Student: The target is a phosphoribosyltransferase family protein from Alphaproteobacteria.

Target sequence: ALESLYAIPCKTLHAAPLLADWIRAEVEAPLIIGPDVESEQWVAAVAARVGAPHVVLSKQRLGDREVRIGLPDLAAHRGRRTVLIDDIASSGRTLVAAAEALGLQGFAPPVCVVVHAVFGDDALARLQAVAQQIVSTDSIPHPTNAIWLAPLIAGRRP

Starting nanobody, numbered sequentially: QVQLQESGGGLVQAGGSLRLSCAKSGRTFSNYTMGWFRQAPGKEREFVAAIWWKGGYANYADSVKGRFTILRDKGMNTAYLQMNSLEPEDTAVYYCAADPNGFFAEEFFTFWGQGTQVTVSS

Backbone model:
């Protein structure tokens, strides 16, 4: 809602319009993908603003360090550029698993878009091996920053 | 314009190994996939393996996992298919292919070589 625009730190739902605007400008024929069911409302909001279809993936943890990504039926979306969105990258394992699962189904390496550039030491390098591009908002200074939060804040300045 | 030139095919006994090469020349792409497909007589062409050129992510058909390895040499602009533990069922014409948009599904590959025969005898 509108009152969330004043929160520090910026909440993921409030960054959705900025992510969507970047995706619409930079990615041709996108398919917006969330990594889990818990994110679906947020993923749908991004996708609606882009004017693109969306899906979410399921995941099953297979022990302390393993994740399995379940794929929905993506046949209707073949040929689209997949865009994985998330609020943080964390260890990167979920995003890497999703990228690999999409590749096994024939999709090109995805564009990864995260709100906050939180990467472990190895996460960024692992993602670079499977993702076409990795971008983040400037909520945390990072070389991947490409989505600027200033428009979200500028409407509040006297 | 892109040209793909395969080499390395031939006759080999079952259990043996063979290495295919595919040299790419012409227009440069930064974000393409290169791969190998094969077609046995009377059968439809099928995916074997492909690699995303920039990041090195590779996919394999289930029938070749653990036996075949796709490799890239960016300096030589060449993909290789190392085929180990060959079986008579691997007998086919092997085609090199490339997709400038990075997809792995066959219908998106737009550049194709002329093919090289691999024959695996019992």
């Amino acid at each position: 809602a509108l009152e969330s625009l004043y929160a520090i730190p910026c909440k993921t739902l409030h960054a959705a319009p900025l992510l969507a605007d970047w995706i619409r400008a930079e990615v041709e024929a996108p398919l917006i993908i969330g990594p889990d069911v818990e994110s679906e409302q947020w993923v749908a909001a991004v996708a609606a603003r882009v004017g693109a279809p969306h899906v979410v993936l399921s995941k099953q943890r297979l022990g302390d360090r393993e994740v399995r990504i379940g794929l929905p039926d993506l046949a209707a979306h073949r040929g689209r550029r997949t865009v994985l969105i998330d609020d943080i990258a964390s260890s990167g394992r979920t995003l890497v698993a999703a990228a690999e699962a999409l590749g096994l189904q024939g999709f090109a390496p995805p564009v990864c878009v995260v709100v906050h550039a939180v990467f472990g030491d190895d996460a960024l390098a692992r993602l670079q091996a499977v993702a076409q591009q990795i971008v983040s908002t400037d909520s945390i200074p990072h070389p991947t920053n490409a989505i600027w939060l200033a428009p979200l804040i500028a409407g509040r300045r006297p | 314009q892109v040209q793909l030139q395969e080499s390395g095919g031939g006759l080999v006994q079952a259990g043996g190994s063979l290495r295919l090469s595919c040299a790419k020349s012409g227009r440069t792409f930064s974000n393409y996939t290169m791969g190998w497909f094969r077609q046995a007589p009377g059968k439809e062409r099928e995916f074997v393996a492909a690699i995303w050129w920039k990041g090195g992510y590779a996919n394999y058909a289930d029938s070749v996992k653990g036996r075949f390895t796709i490799l890239r040499d960016k300096g030589m602009n060449t993909a290789y298919l190392q085929m180990n533990s060959l079986e008579p069922e691997d007998t086919a014409v092997y085609y090199c292919a490339a997709d400038p948009n990075g997809f792995f599904a066959e219908e998106f590959f737009t550049f194709w070589g002329q093919g090289t025969q691999v024959t695996v005898s019992s």

Tutor: All structures and binding effects here are computed, not measured.

Student: The first candidate is W52F/E107D. In the binder's CDR2, W52 packs against target P109 and A129 through Q132, while E107 in CDR3 forms a salt bridge with target R78. What happens?

Tutor: The predicted effect is positive, making this the running best. F52 keeps those contacts except Q132, D107 keeps the salt bridge, and binder F104 gains target P109. Shorter side chains may let the loops settle closer, but neither substitution can be credited alone.

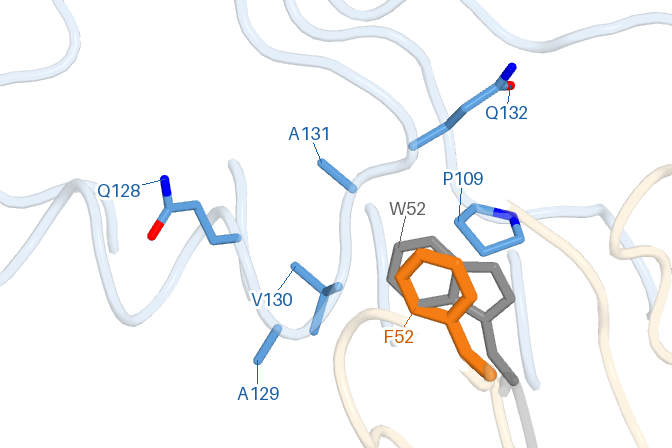
W52F beside target P109 and Q128 through Q132, with the old side chain gray, the new one orange and target residues blue. Throughout, dashed lines are the polar contacts of just the one model drawn; some don't hold up in repeat predictions, and the text doesn't count them.

Student: What about Y57W? This CDR2 tyrosine lies against target E100 and V130 and hydrogen-bonds to the E100 backbone.

Tutor: It scores above the running best and is carried forward. W57 adds packing with target G103 and L104 and a backbone-to-backbone hydrogen bond with A129. The larger ring probably covers these helical surfaces better, outweighing the lost tyrosine hydrogen bond and the loss of binder N59's bond to target G103 and binder A105's packing on target G106.

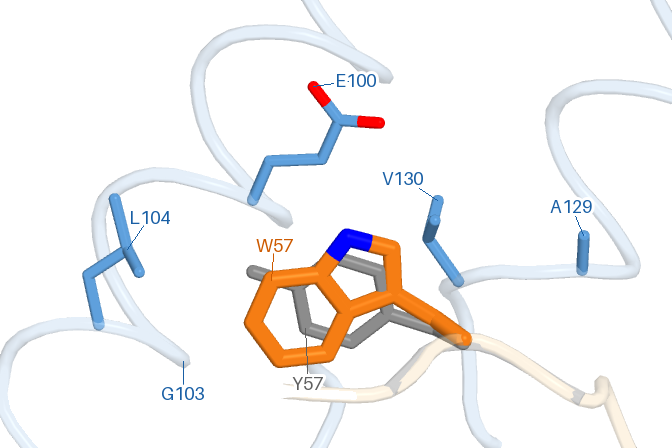
Y57W with target E100, G103, L104, A129 and V130.

Student: And D107T, at the binder aspartate paired with target R78?

Tutor: It is predicted to diminish binding sharply, and no reliable pose emerges. Threonine is uncharged, so losing the salt bridge is the likely cause.

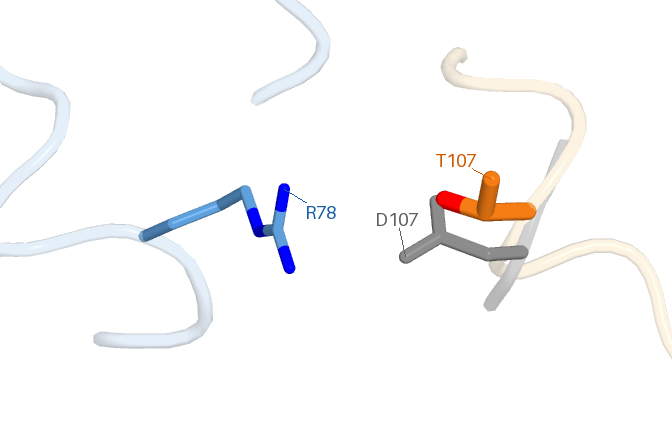
D107T with target R78.

Student: Next is F52H/F103H. Binder F52 rests on target P109 and A129 through A131, and F103 in CDR3 on target G79, F107 and A108.

Tutor: The pair is computed to be highly unfavorable, leaving the binder's placement uncertain. Histidine is smaller and more polar than phenylalanine and may suit these largely nonpolar patches poorly, though either substitution could be responsible.

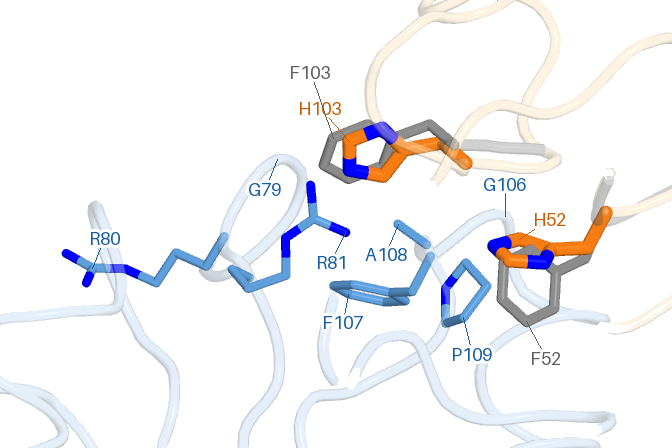
F52H/F103H laid onto the earlier design's pose, with target G79 through R81 and G106 through P109.

Student: How does A105K fare? This CDR3 alanine makes a backbone-to-backbone hydrogen bond with target G106.

Tutor: It scores far below the running best. K105 lies against target G106, but the hydrogen bond is gone. A long side chain may push the backbones out of alignment, and its positive charge may sit badly near target R78.

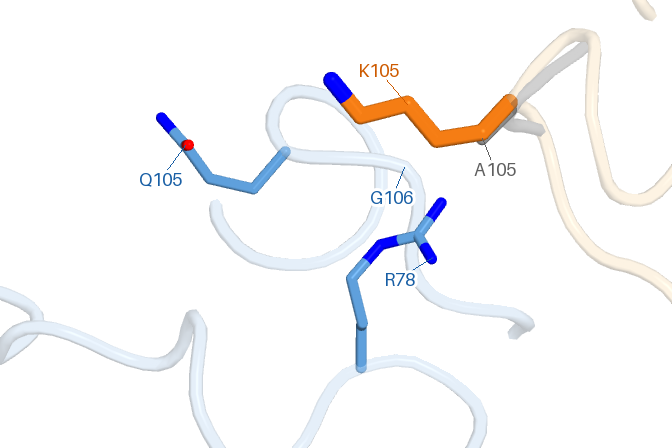
A105K with target R78, Q105 and G106.

Student: Consider N31S/W57R. N31 in CDR1 touches target Q132, and binder W57 covers target E100, G103, L104 and V130 while bonding to the A129 backbone.

Tutor: The predicted effect is strongly negative, with no dependable complex. Arginine could in principle pair with target E100, but it is a poor replacement for a broad ring over leucine and valine. That seems the likelier problem, although N31S may contribute.

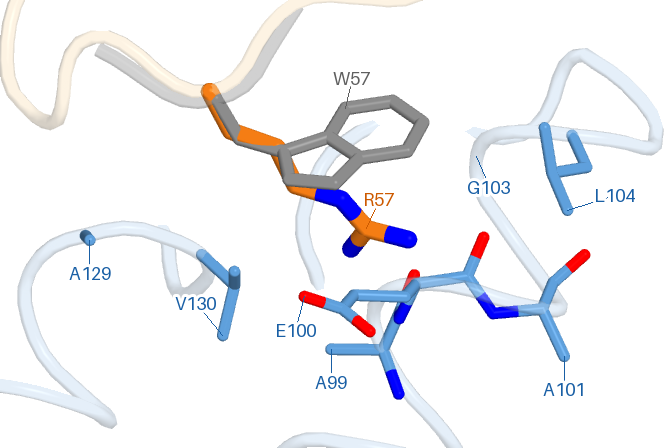
W57R laid onto the earlier design's pose, with target E100, G103, L104, A129 and V130.

Student: What of G56K/F103Y? G56 in CDR2 only grazes target A129, and binder F103 sits on target G79, F107 and A108.

Tutor: Together they are predicted to diminish binding greatly, and the docking becomes uncertain. Lysine may crowd a turn that relies on glycine's flexibility, or tyrosine's hydroxyl may lack room. This candidate cannot separate the two.

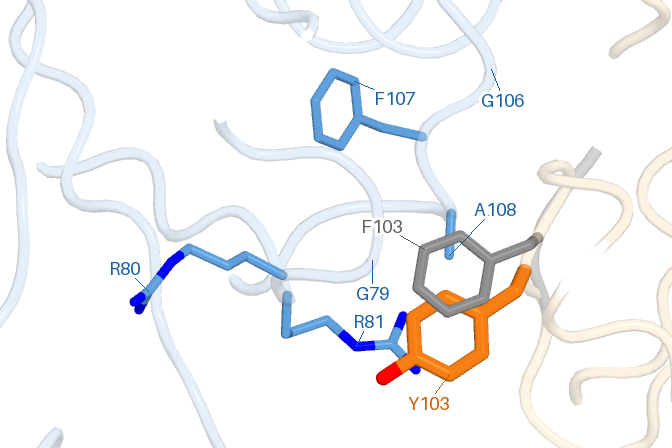
F103Y with target G79 through R81 and G106 through A108.

Student: Then F52W/F103E, replacing the binder's rings beside target P109 and target F107, respectively?

Tutor: This scores far below the running best, without a trustworthy pose. Tryptophan at 52 was compatible with the starting interface, so suspicion falls on F103E, which would put a charge where a hydrophobic ring was packed.

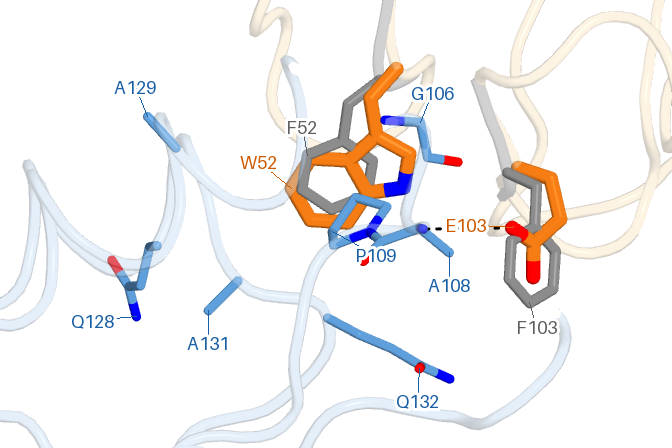
F52W/F103E with target G106, A108, P109, Q128, A129, A131 and Q132.

Student: G102R/F103L changes neighbors in CDR3. G102 lightly brushes target F107, A108 and P109, next to binder F103's patch on target G79, F107 and A108.

Tutor: The combination is computed to be very unfavorable, and no convincing arrangement is found. Leucine stays hydrophobic but lacks a flat ring, while arginine adds considerable bulk near the target loop. Either might disrupt the fit.

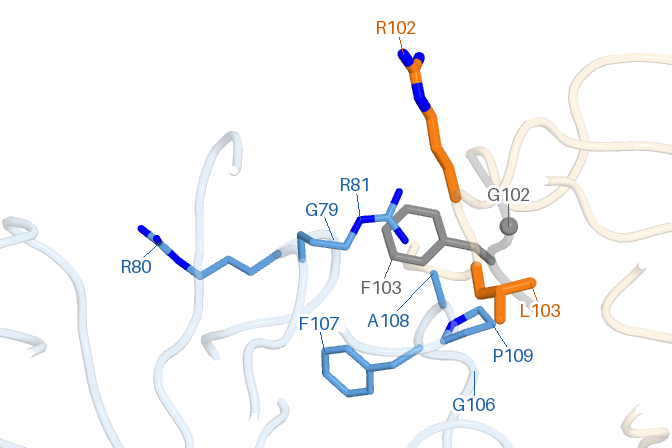
G102R/F103L laid onto the earlier design's pose, with target G79 through R81 and G106 through P109.

Student: And G102L/F103N, at the same binder positions facing that target loop?

Tutor: Here too the predicted effect is strongly negative and the pose unresolved. Leucine may crowd the glycine's site even without a charge, and the small, polar asparagine probably cannot reproduce the ring's packing.

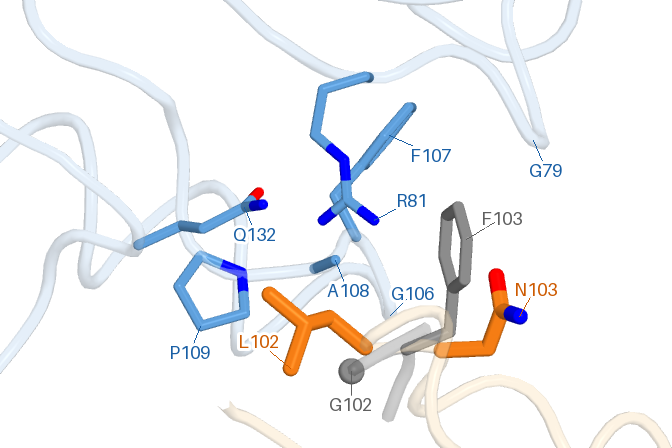
G102L/F103N laid onto the earlier design's pose, with target G79, R81, G106 through P109 and Q132.

Student: What does N101D/F104Q do? In CDR3, N101 hydrogen-bonds through its backbone to target R81. Binder F104 packs against target G106 and P109 and shares a backbone hydrogen bond with G106.

Tutor: It scores below the running best. D101 adds a salt bridge with target R81, and both backbone bonds survive. However, Q104 loses target P109, and binder F52 loses target A129. The lost packing may outweigh the new charge pair, though D101 is never tested alone.

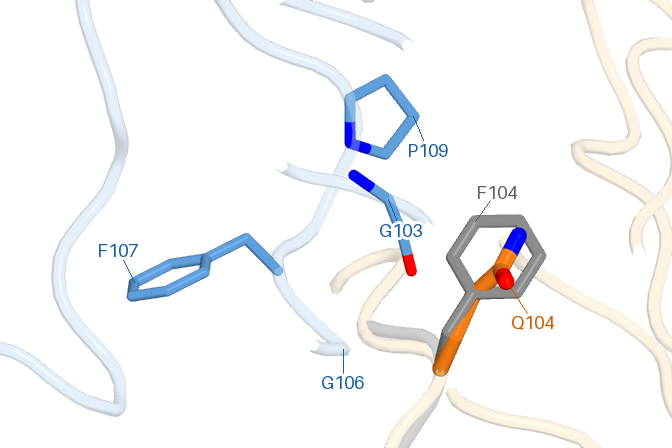
F104Q with target G103, G106, F107 and P109.

Student: Now K54Y/G55Y, in CDR2. K54 hydrogen-bonds to the backbone of target Q132, and G55 skims target Q128 and A129.

Tutor: Binding is predicted to diminish steeply, with no well-defined complex. The lysine's hydrogen bond would be given up, and adjacent tyrosines may be too bulky for a turn so near the target helix.

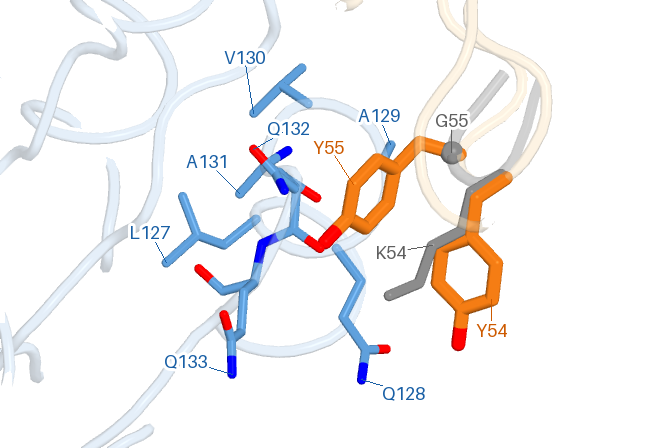
K54Y/G55Y laid onto the earlier design's pose, with target L127 through Q133.

Student: How about D107S, a small polar residue replacing the binder's salt-bridge partner for target R78?

Tutor: It is computed to be strongly unfavorable. S107 makes no lasting contact with the target. Taken with the threonine result, this suggests that a hydroxyl cannot stand in for the negative charge.

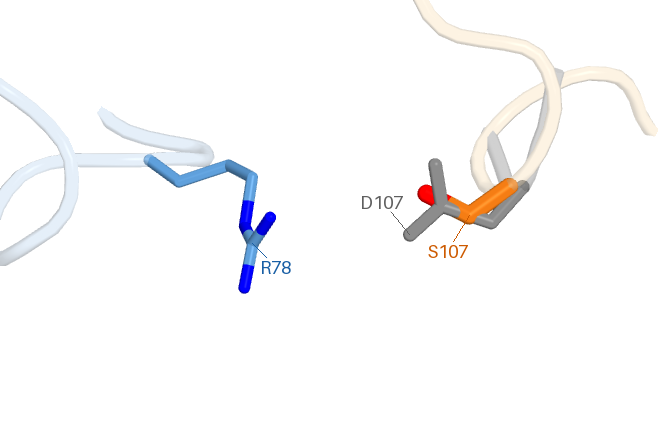
D107S with target R78.

Student: Next comes N59T/D99S. N59 in CDR2 has only marginal contact with target G103 and L104, and D99 in CDR3 has no consistent target contact.

Tutor: The pair is predicted to boost binding and becomes the running best. T59 just grazes target L104, and S99 still has no stable contact. Elsewhere, binder F103 gains target R80 and binder A105 regains packing on target G106, while binder F108 loses target R78. CDR3 may be settling differently, but the substituted residues' own contacts don't explain the gain.

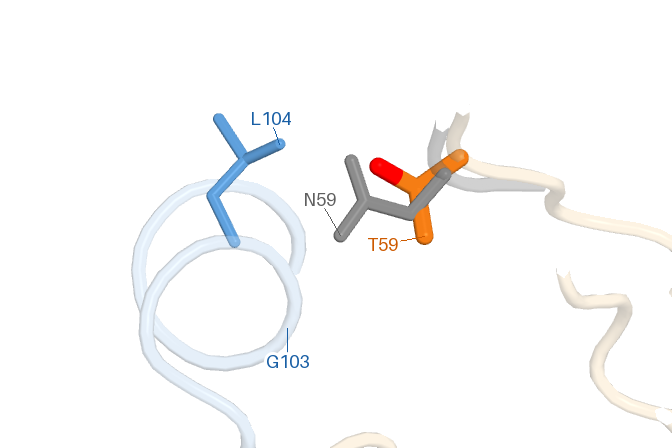
N59T with target G103 and L104.

Student: What about F52L/F103G? Binder F52 covers target P109 and A129 through A131, and binder F103 now contacts target G79, R80, F107 and A108.

Tutor: This scores far below the new running best and yields no credible pose. Glycine removes the side chain at 103 entirely, and leucine offers less flat surface at 52, so both patches may suffer.

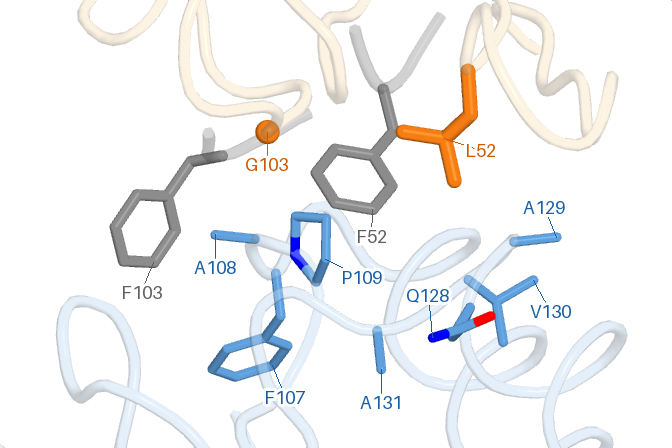
F52L/F103G with target F107 through P109 and Q128 through A131.

Student: And F52G/G55D? That alters the same CDR2 ring on target P109 and the binder glycine lightly touching target Q128 and A129.

Tutor: The predicted effect is heavily negative, and the binder's position is uncertain. Removing the ring probably leaves a gap, while aspartate could strain the turn or be left without a charge partner.

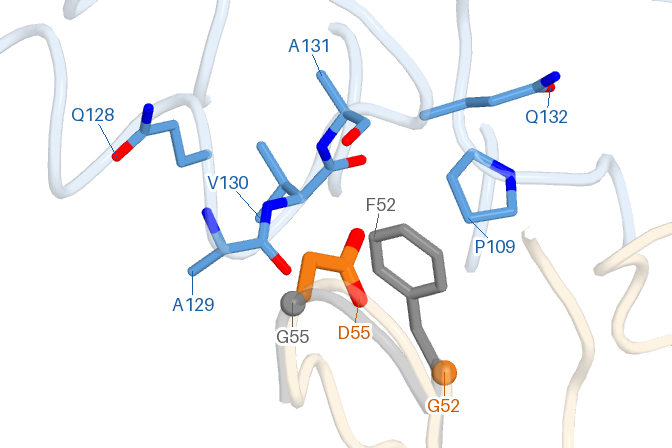
F52G/G55D laid onto the earlier design's pose, with target P109 and Q128 through Q132.

Student: What happens with G102M alone, where the CDR3 glycine brushes target A108 and P109?

Tutor: It is computed to be very unfavorable, again without a reliable pose. Even a flexible, uncharged side chain seems unwelcome, suggesting tight space or a backbone shape that needs glycine. This could also account for the arginine and leucine candidates at 102, whatever their substitutions at 103 did.

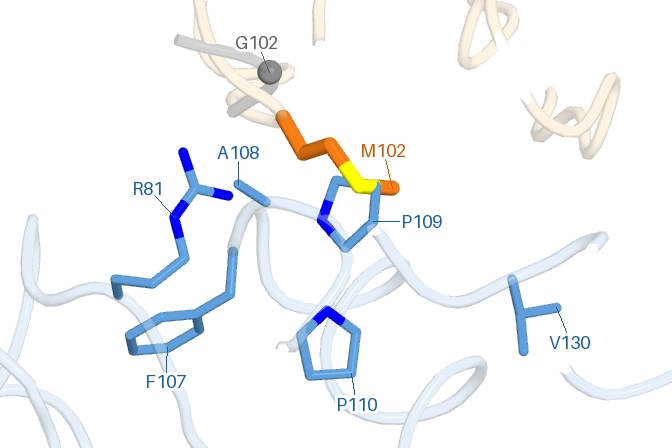
G102M laid onto the earlier design's pose, with target R81, F107 through P110 and V130.

Student: Which design is best overall?

Tutor: The one carrying W52F/Y57W/N59T/D99S/E107D. It scores far above the start, and its interface is predicted with confidence.

Final sequence: QVQLQESGGGLVQAGGSLRLSCAKSGRTFSNYTMGWFRQAPGKEREFVAAIFWKGGWATYADSVKGRFTILRDKGMNTAYLQMNSLEPEDTAVYYCAASPNGFFAEDFFTFWGQGTQVTVSS

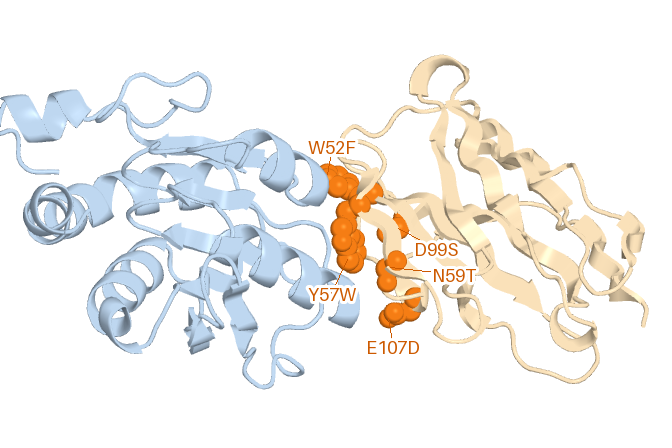
The whole final complex, with the target pale blue, the binder pale orange and side chains that differ from the start as orange spheres.

Student: So what does this target want from a binder?

Tutor: The predictions favor aromatic side chains over its largely nonpolar patches: binder F52 on target P109 and A129 through A131, W57 across target E100, G103, L104 and V130, F103 between the target loops bearing G79 and F107, and F104 on target G106 and P109. The evidence is cleanest for W57, since the others change only in combinations.

They also favor an acidic residue at binder 107 facing target R78, glycine at binder 102, and a small residue at binder 105 that preserves the backbone bond to target G106. Binder K54 and N101 supply further hydrogen bonds, to target Q132 and R81.

They argue against neutralizing binder 107, adding bulk at 102 or 105, and, more tentatively, replacing the glycines at 55 and 56 or trading the aromatic rings for polar or charged groups.